The surface this nanobody covers on the bacterial ribonuclease VapC is built mostly from helices and their neighboring loops. It offers a hydrophobic patch of tryptophan, leucine and alanine, bordered by charged side chains and exposed backbone.

Target sequence: MSEGFVADSSVGVAWAVPAQASAAADELLDRMAAGTPLVVPALWPFEVANSLLVLLRRKKLLAAERDRAIAALARLPLVVDDDGPRLALGTISELAAEHGLSVYDATYLELAVRRKLPLASRDEALRKAAQRCHVKLLL

Starting nanobody: QVQLAESGGGLVQPGGSLRLSCSASGGLLYSGVNGWYRQAPGKQRELVASILYFRRIVTNYADSVKGRFTISRDNVEKRVYLEMNNLKPEDTAVYYCNAGYFYKQYWGQGTQVTVSS

Modelled complex:
């Protein structure tokens, strides 16, 4: 996996929130520590931040736990892809419509296809769309 | 603006030890050094040791340094250390610290480590 992987916000939550932890997500974190690039669209930090806020509002996360998760995620060695906005009203919108995805989810799929990278996600709809597009799933 | 400062390099005999230190300046309260890289003459820069901080501390080491080098972090002093023991001539290189902050990567200017008899 020296070439990298794409992950959506569900994986970021699994890394940063103990109640969401999984062995599969932890293995990816170990790969990032070993130098495997995590490639994300610019949208990713907004989605992760929102997921944490939702957990706080649903009383699934304490305020101190959220603060720690934000601090940890802010320090991730990310490779940010900036092409999403340029593609949002074209290729990404077409993928979203084709696969029944939100435009936000389709952004991750488009990135994985364009860069020929595997995708990590816990979202079933996105995972199924990735399979239809022959994108390798890491989780 | 983030500036990284490495220190602790020098000339040492084979089997010796050095402790590298990396600090960040410029008022960044939430950033830290993520790793140590090195570059020997005529070679590409390579990852030596990394440290990531989530539900647990995640560290990784290049195979060539496992058991001899230890990376650690001091959150109070905002420093990252590389303890290098049982140094070998092939460890001779310029060592760089690396830090991430708001999706930007920062590099120090490097510190020379020379292992020679």
């Amino acid at each position: 996996m020296s070439e990298g992987f794409v992950a959506d916000s569900s994986v970021g939550v699994a890394w940063a929130v103990p109640a969401q932890a999984s062995a599969a997500a932890d293995e990816l974190l170990d790969r990032m520590a070993a130098g495997t690039p995590l490639v994300v669209p610019a949208l990713w930090p907004f989605e992760v931040a929102n997921s944490l806020l939702v957990l706080l509002r649903r009383k699934k996360l304490l305020a101190a736990e959220r603060d720690r998760a934000i601090a940890a995620l802010a320090r991730l060695p990310l490779v940010v892809d900036d092409d999403g906005p340029r593609l949002a009203l074209g290729t990404i919108s077409e993928l979203a419509a084709e696969h029944g995805l939100s435009v936000y989810d389709a952004t991750y799929l488009e990135l994985a296809v364009r860069r020929k990278l595997p995708l990590a996600s816990r979202d079933e709809a996105l995972r199924k769309a990735a399979q239809r597009c022959h994108v390798k799933l890491l989780l | 603006q983030v500036q990284l400062a490495e220190s602790g390099g020098g000339l040492v005999q084979p089997g010796g030890s050095l402790r590298l230190s990396c600090s960040a300046s410029g008022g960044l309260l939430y950033s830290g050094v993520n790793g140590w890289y090195r570059q020997a003459p005529g070679k590409q820069r390579e990852l030596v040791a990394s440290i990531l901080y989530f539900r647990r501390i995640v560290t990784n080491y290049a195979d060539s340094v496992k058991g001899r080098f230890t990376i650690s972090r001091d959150n109070v002093e905002k420093r990252v250390y590389l303890e290098m023991n049982n140094l070998k001539p092939e460890d001779t290189a310029v060592y760089y610290c690396n830090a991430g902050y708001f999706y930007k990567q920062y590099w120090g200017q490097g510190t020379q480590v020379t292992v020679s008899s």

Nothing here is measured at the bench: the structures and all changes in binding are computed. Residues are numbered sequentially along each chain, not by an antibody scheme. Each mutant is made from the incumbent, the best binder so far.

## Mutant 1: N34G

Binder N34, in CDR1, only grazes target R75 and P77. With N34G, predicted binding goes down. The mutant has no reliable pose, and such faint contacts do not explain the loss.

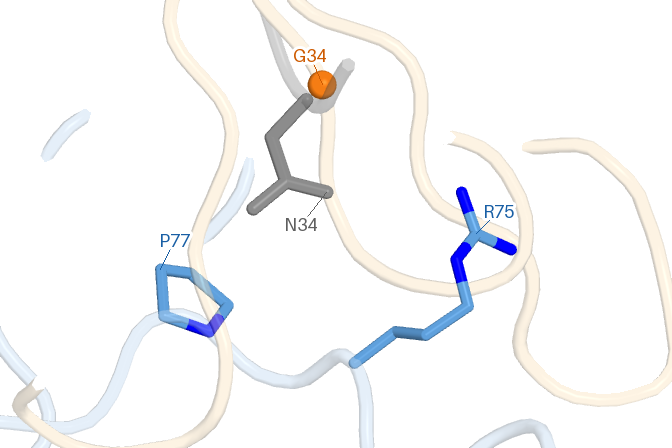
N34G, overlaid on the earlier pose near target R75 and P77, with the old side chain gray, the new residue orange and the target blue. In every panel, a dashed line is a polar contact in that particular model; only those that persist from model to model count as bonds in the text.

## Mutant 2: S31R/L52F/R56K

In CDR1, S31 brushes target R75; in CDR2, L52 rests on target A33 and R56 forms a salt bridge with target D30. The combination likely disfavors complex formation. No dependable pose emerges, and no single mutation can be blamed.

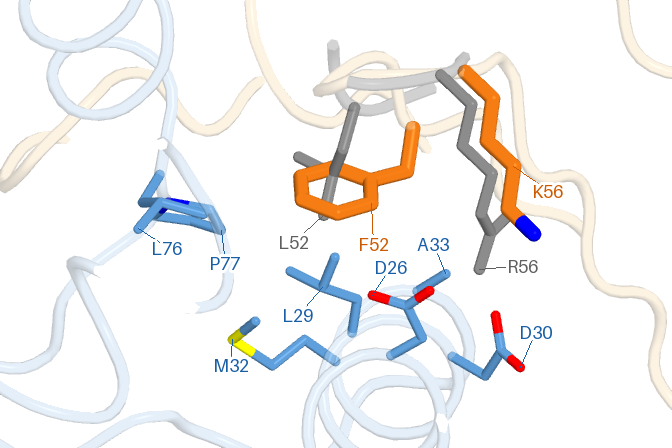
L52F and R56K near target D30, A33 and P77.

## Mutant 3: R56A

R56A removes the side chain that pairs with target D30. Modelled binding deteriorates. The pose is uncertain, but losing that charge pair is a plausible cause.

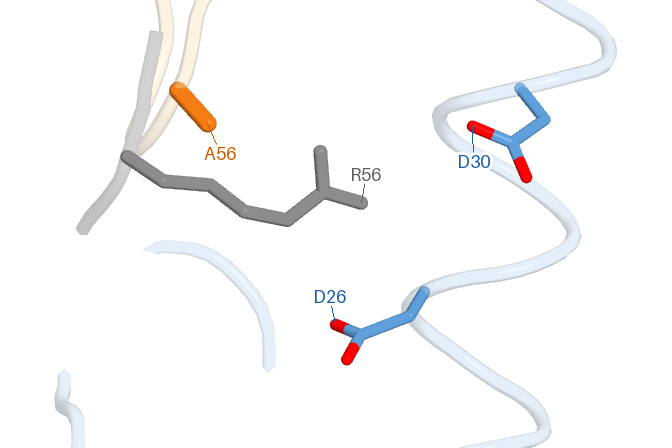
R56A beside target D26 and D30.

## Mutant 4: R56Y

Here a neutral aromatic ring replaces the arginine facing target D30. The mutant is predicted to underperform the incumbent. It cannot be placed reliably; bulk apparently does not substitute for charge.

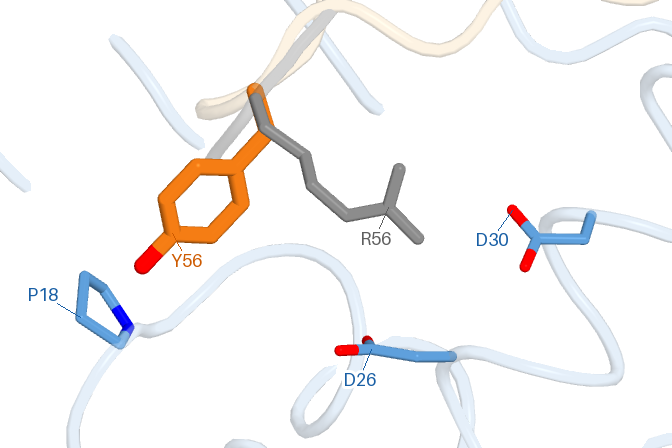
R56Y, overlaid on the earlier pose near target P18, D26 and D30.

## Mutant 5: F54Y/R56K/Y103I

CDR2's F54 sits in the hydrophobic patch of target W15, A16, L29, A72, L73 and L76. Binder R56 pairs with target D30, and CDR3's Y103 lies against target L78 and V80. With all three replaced, computed binding goes down. No clear pose results. Burying a hydroxyl at position 54 could be costly, but that change is not isolated.

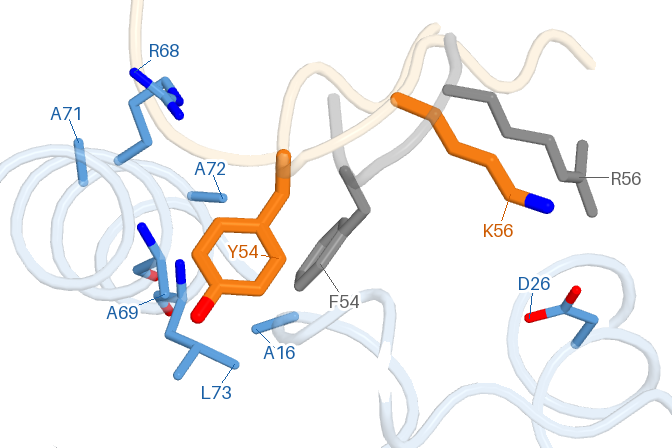
F54Y and R56K, overlaid on the earlier pose near target A16, D26 and A72.

## Mutant 6: S50F/F54P/R55F

These CDR2 mutations replace F54 in the patch, S50, which hydrogen-bonds to target A33's backbone, and R55, which bonds to target W15's backbone and pairs with target D26. Together they likely disfavor binding. The pose is unresolved, though removing several polar interactions while constraining the loop with proline may be responsible.

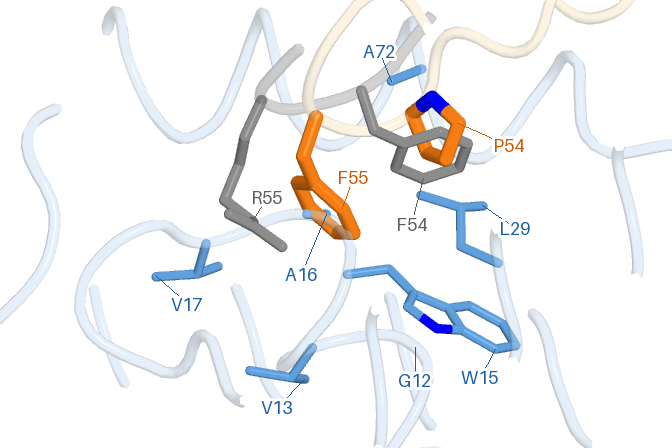
F54P and R55F, overlaid on the earlier pose near target W15, A16 and L29.

## Mutant 7: R56H

R56H offers target D30 a shorter, mostly neutral partner in place of arginine. Predicted binding deteriorates. There is again no trustworthy pose, but like alanine and tyrosine, histidine probably gives up a useful positive charge.

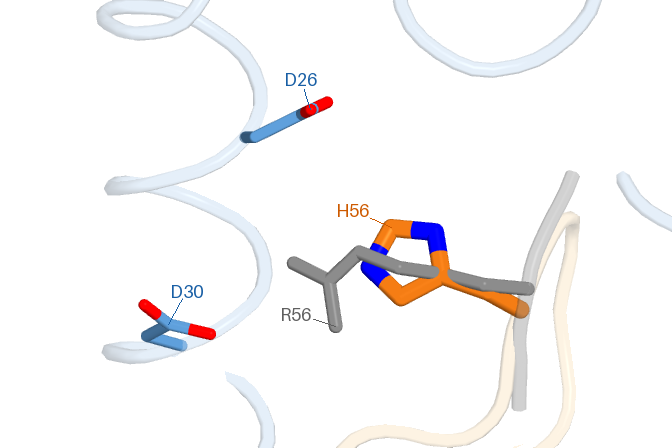
R56H beside target D26 and D30.

## Mutant 8: F54V

F54V swaps the ring in the target's hydrophobic patch for a small branched side chain. The mutant is predicted to outperform the incumbent by a wide margin, and takes its place.

V54 keeps target W15, A16, L29 and L76 while releasing A72 and L73. Elsewhere, binder S50 settles against target A33, and binder R73 no longer sits near the like-charged target R75. Valine may fit the patch with less crowding, letting the whole nanobody seat better.

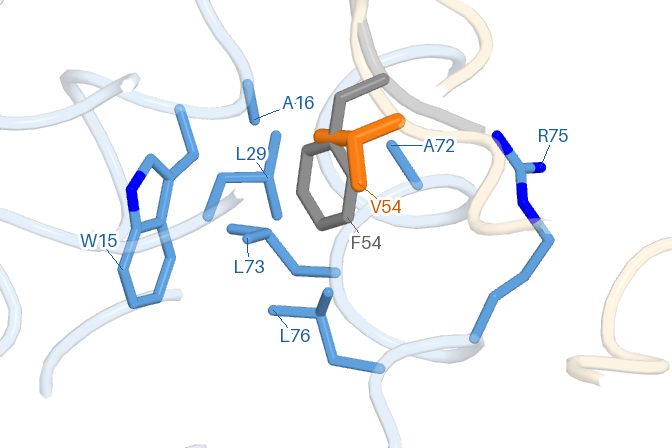
F54V among target W15, A16, L29 and L76.

## Mutant 9: R55F

Binder R55 now hydrogen-bonds to the backbone of target A14 and W15, touches target P18 and A21, and pairs with target D26. With R55F, expected binding falls sharply. The pose shifts as F55 enters the hydrophobic patch and V54 loses target W15. The ring seems to compete with valine while sacrificing a polar anchor.

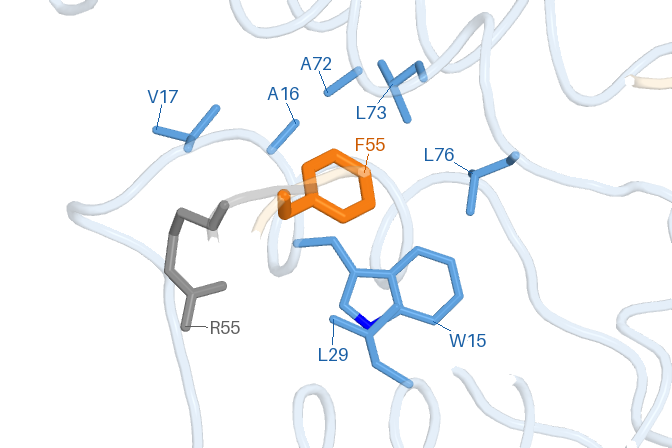
R55F among target W15, L29, A72 and L76.

## Mutant 10: Y53Q

CDR2's Y53 leans on target R75 and hydrogen-bonds to it through its own backbone. Y53Q likely leaves complex formation unaffected, and is not kept. Glutamine loses the packing but retains the bond, suggesting the ring is dispensable.

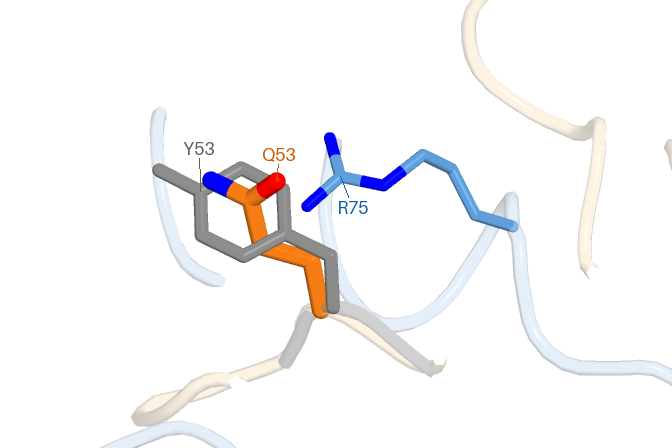
Y53Q beside target R75.

## Mutant 11: S31A

Binder S31 makes only glancing contact with target R75. After S31A, modelled binding remains comparable, so the incumbent stays. Alanine has no steady partner, and binder R73 again nears target R75. The serine probably contributes little.

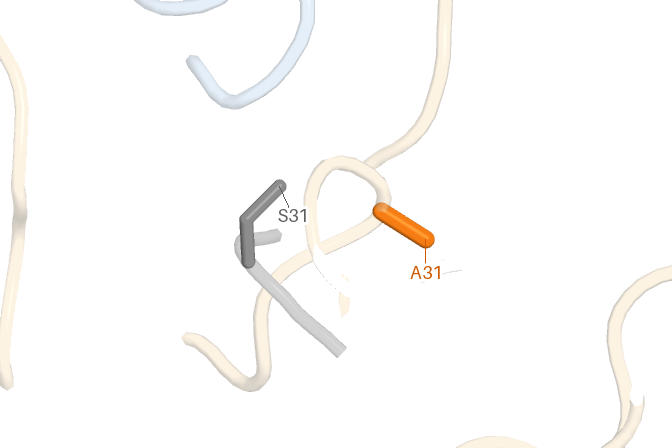
S31A, with the old binder overlaid on the new pose and no target residue close enough to draw.

## Mutant 12: N34A/S50H/Q105R

In the incumbent, N34 hydrogen-bonds to target R75's backbone and, like CDR3's Q105, touches target P77; S50 bonds to and rests on target A33. This mutant is predicted to underperform.

H50 preserves serine's contacts, but positions 34 and 105 disengage. Binder F102 also loses its backbone bond to target A74. New backbone bonds to target R75 apparently do not compensate, though the mutations' effects cannot be separated.

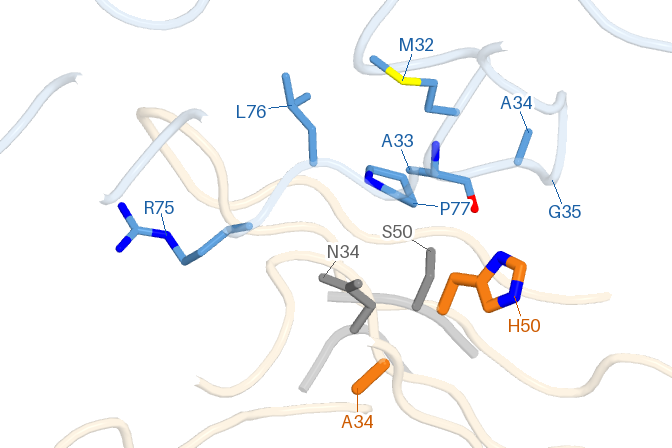
S50H and N34A near target A33, R75 and P77.

## Mutant 13: N34Q/Y53W/G100A

Binder N34 contacts target R75 and P77, Y53 lies on target R75, and CDR3's G100 skims target A74, R75 and L76. With these three mutations, predicted binding goes up, and all are carried forward.

Q34 loses asparagine's hydrogen bond but still touches target P77, now joined by binder A100. W53 keeps tyrosine's contacts, V54 gains a backbone bond to target R75, and R55 releases target A21. Snugger packing around target R75 and P77 may explain the gain, which belongs to the trio as a whole.

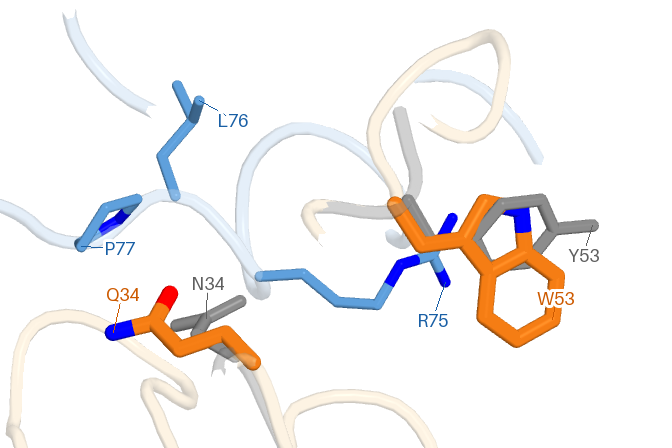
Y53W and N34Q beside target R75, L76 and P77.

## Mutant 14: R55F

In the new incumbent, R55 still engages target W15's backbone, P18 and D26. R55F likely disfavors complex formation strongly. Phenylalanine again occupies the hydrophobic patch, and the shifted pose pulls binder Q34 and L52 off target P77. The repeat suggests that arginine holds the loop in register.

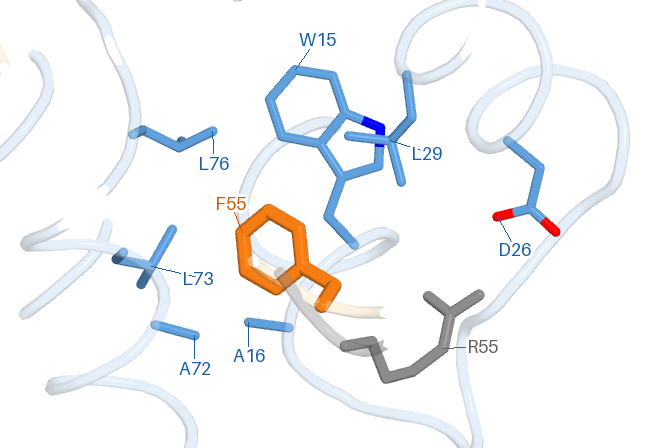
R55F near target W15, D26, L29 and L76.

## Mutant 15: Y103G

Y103G removes a ring that now lies against target W44, P45 and L78. Computed binding remains comparable, and the incumbent stands. Glycine just brushes target L78 and V80, and binder Q34 loses target P77. The contacts do not explain why this costs so little.

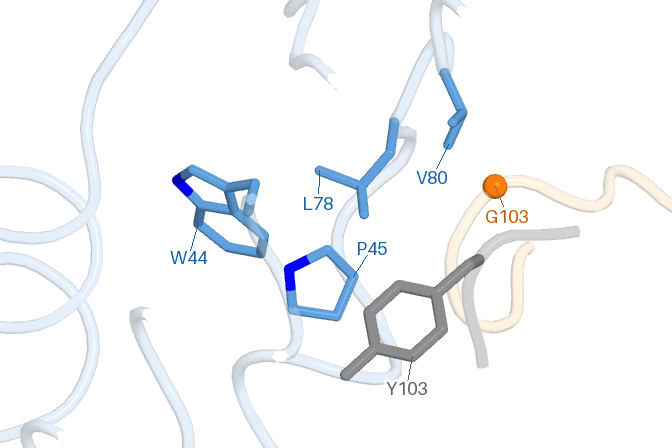
Y103G near target W44, P45, L78 and V80.

## Mutant 16: S50R/L52G/Y103F

Binder S50 bonds to target A33, L52 spans target A33 and P77, and Y103 touches target W44, P45 and L78. The mutant is predicted to fall far short of the incumbent.

The pose shifts: positions 50 and 52 disengage, F103 moves to target P18, and W53 and V54 lose their backbone bonds to target R75. A bulky arginine and a missing leucine could unseat CDR2, but neither is tested alone.

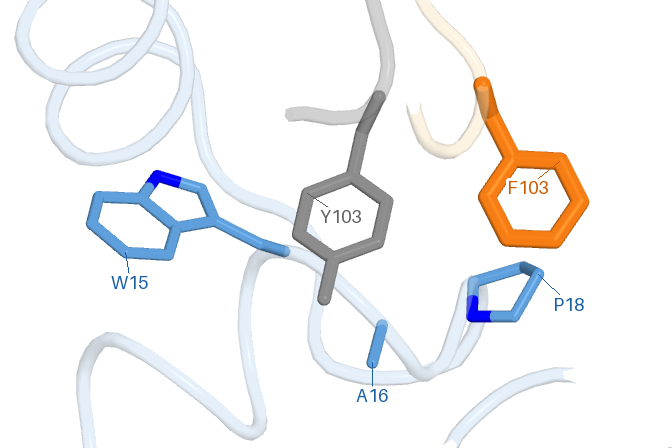
Y103F near target W15, A16 and P18, with the old binder overlaid on the new pose.

## What the predictions favor

The best design is N34Q/Y53W/F54V/G100A. It is predicted to bind far better than the starting nanobody, with moderate confidence in its modelled interface.

Final nanobody: QVQLAESGGGLVQPGGSLRLSCSASGGLLYSGVQGWYRQAPGKQRELVASILWVRRIVTNYADSVKGRFTISRDNVEKRVYLEMNNLKPEDTAVYYCNAAYFYKQYWGQGTQVTVSS

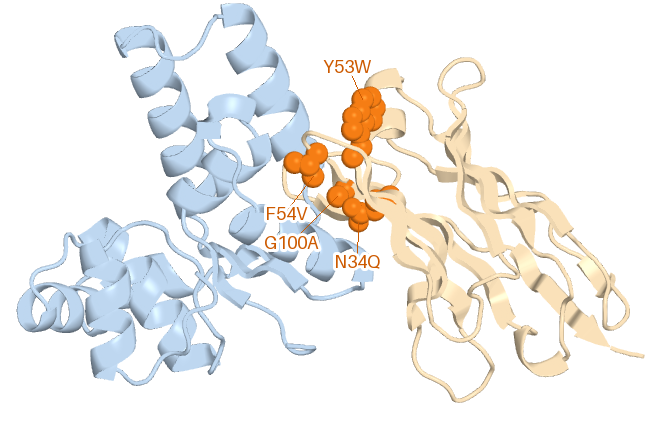
The final complex, with the target pale blue, the binder pale orange and the mutated side chains as orange spheres.

The predictions favor an interface carried by CDR2. Position 54 wants a compact hydrophobic side chain against target W15, L29 and L76, while arginine at 55 reaches target D26 and W15's backbone. Binder S50 and L52 cover target A33, and the backbone at 53 and 54 holds target R75. Binder Q34, W53 and A100 are favored as a set around target R75 and P77.

Positions 31, 53 and 103 tolerate the smaller residues tried. The models argue against phenylalanine at 55, glycine at 34, and changing 50 and 52 drastically together. They also favor keeping arginine at 56, although that evidence comes from the starting design, and its salt bridge is absent from the final modelled interface.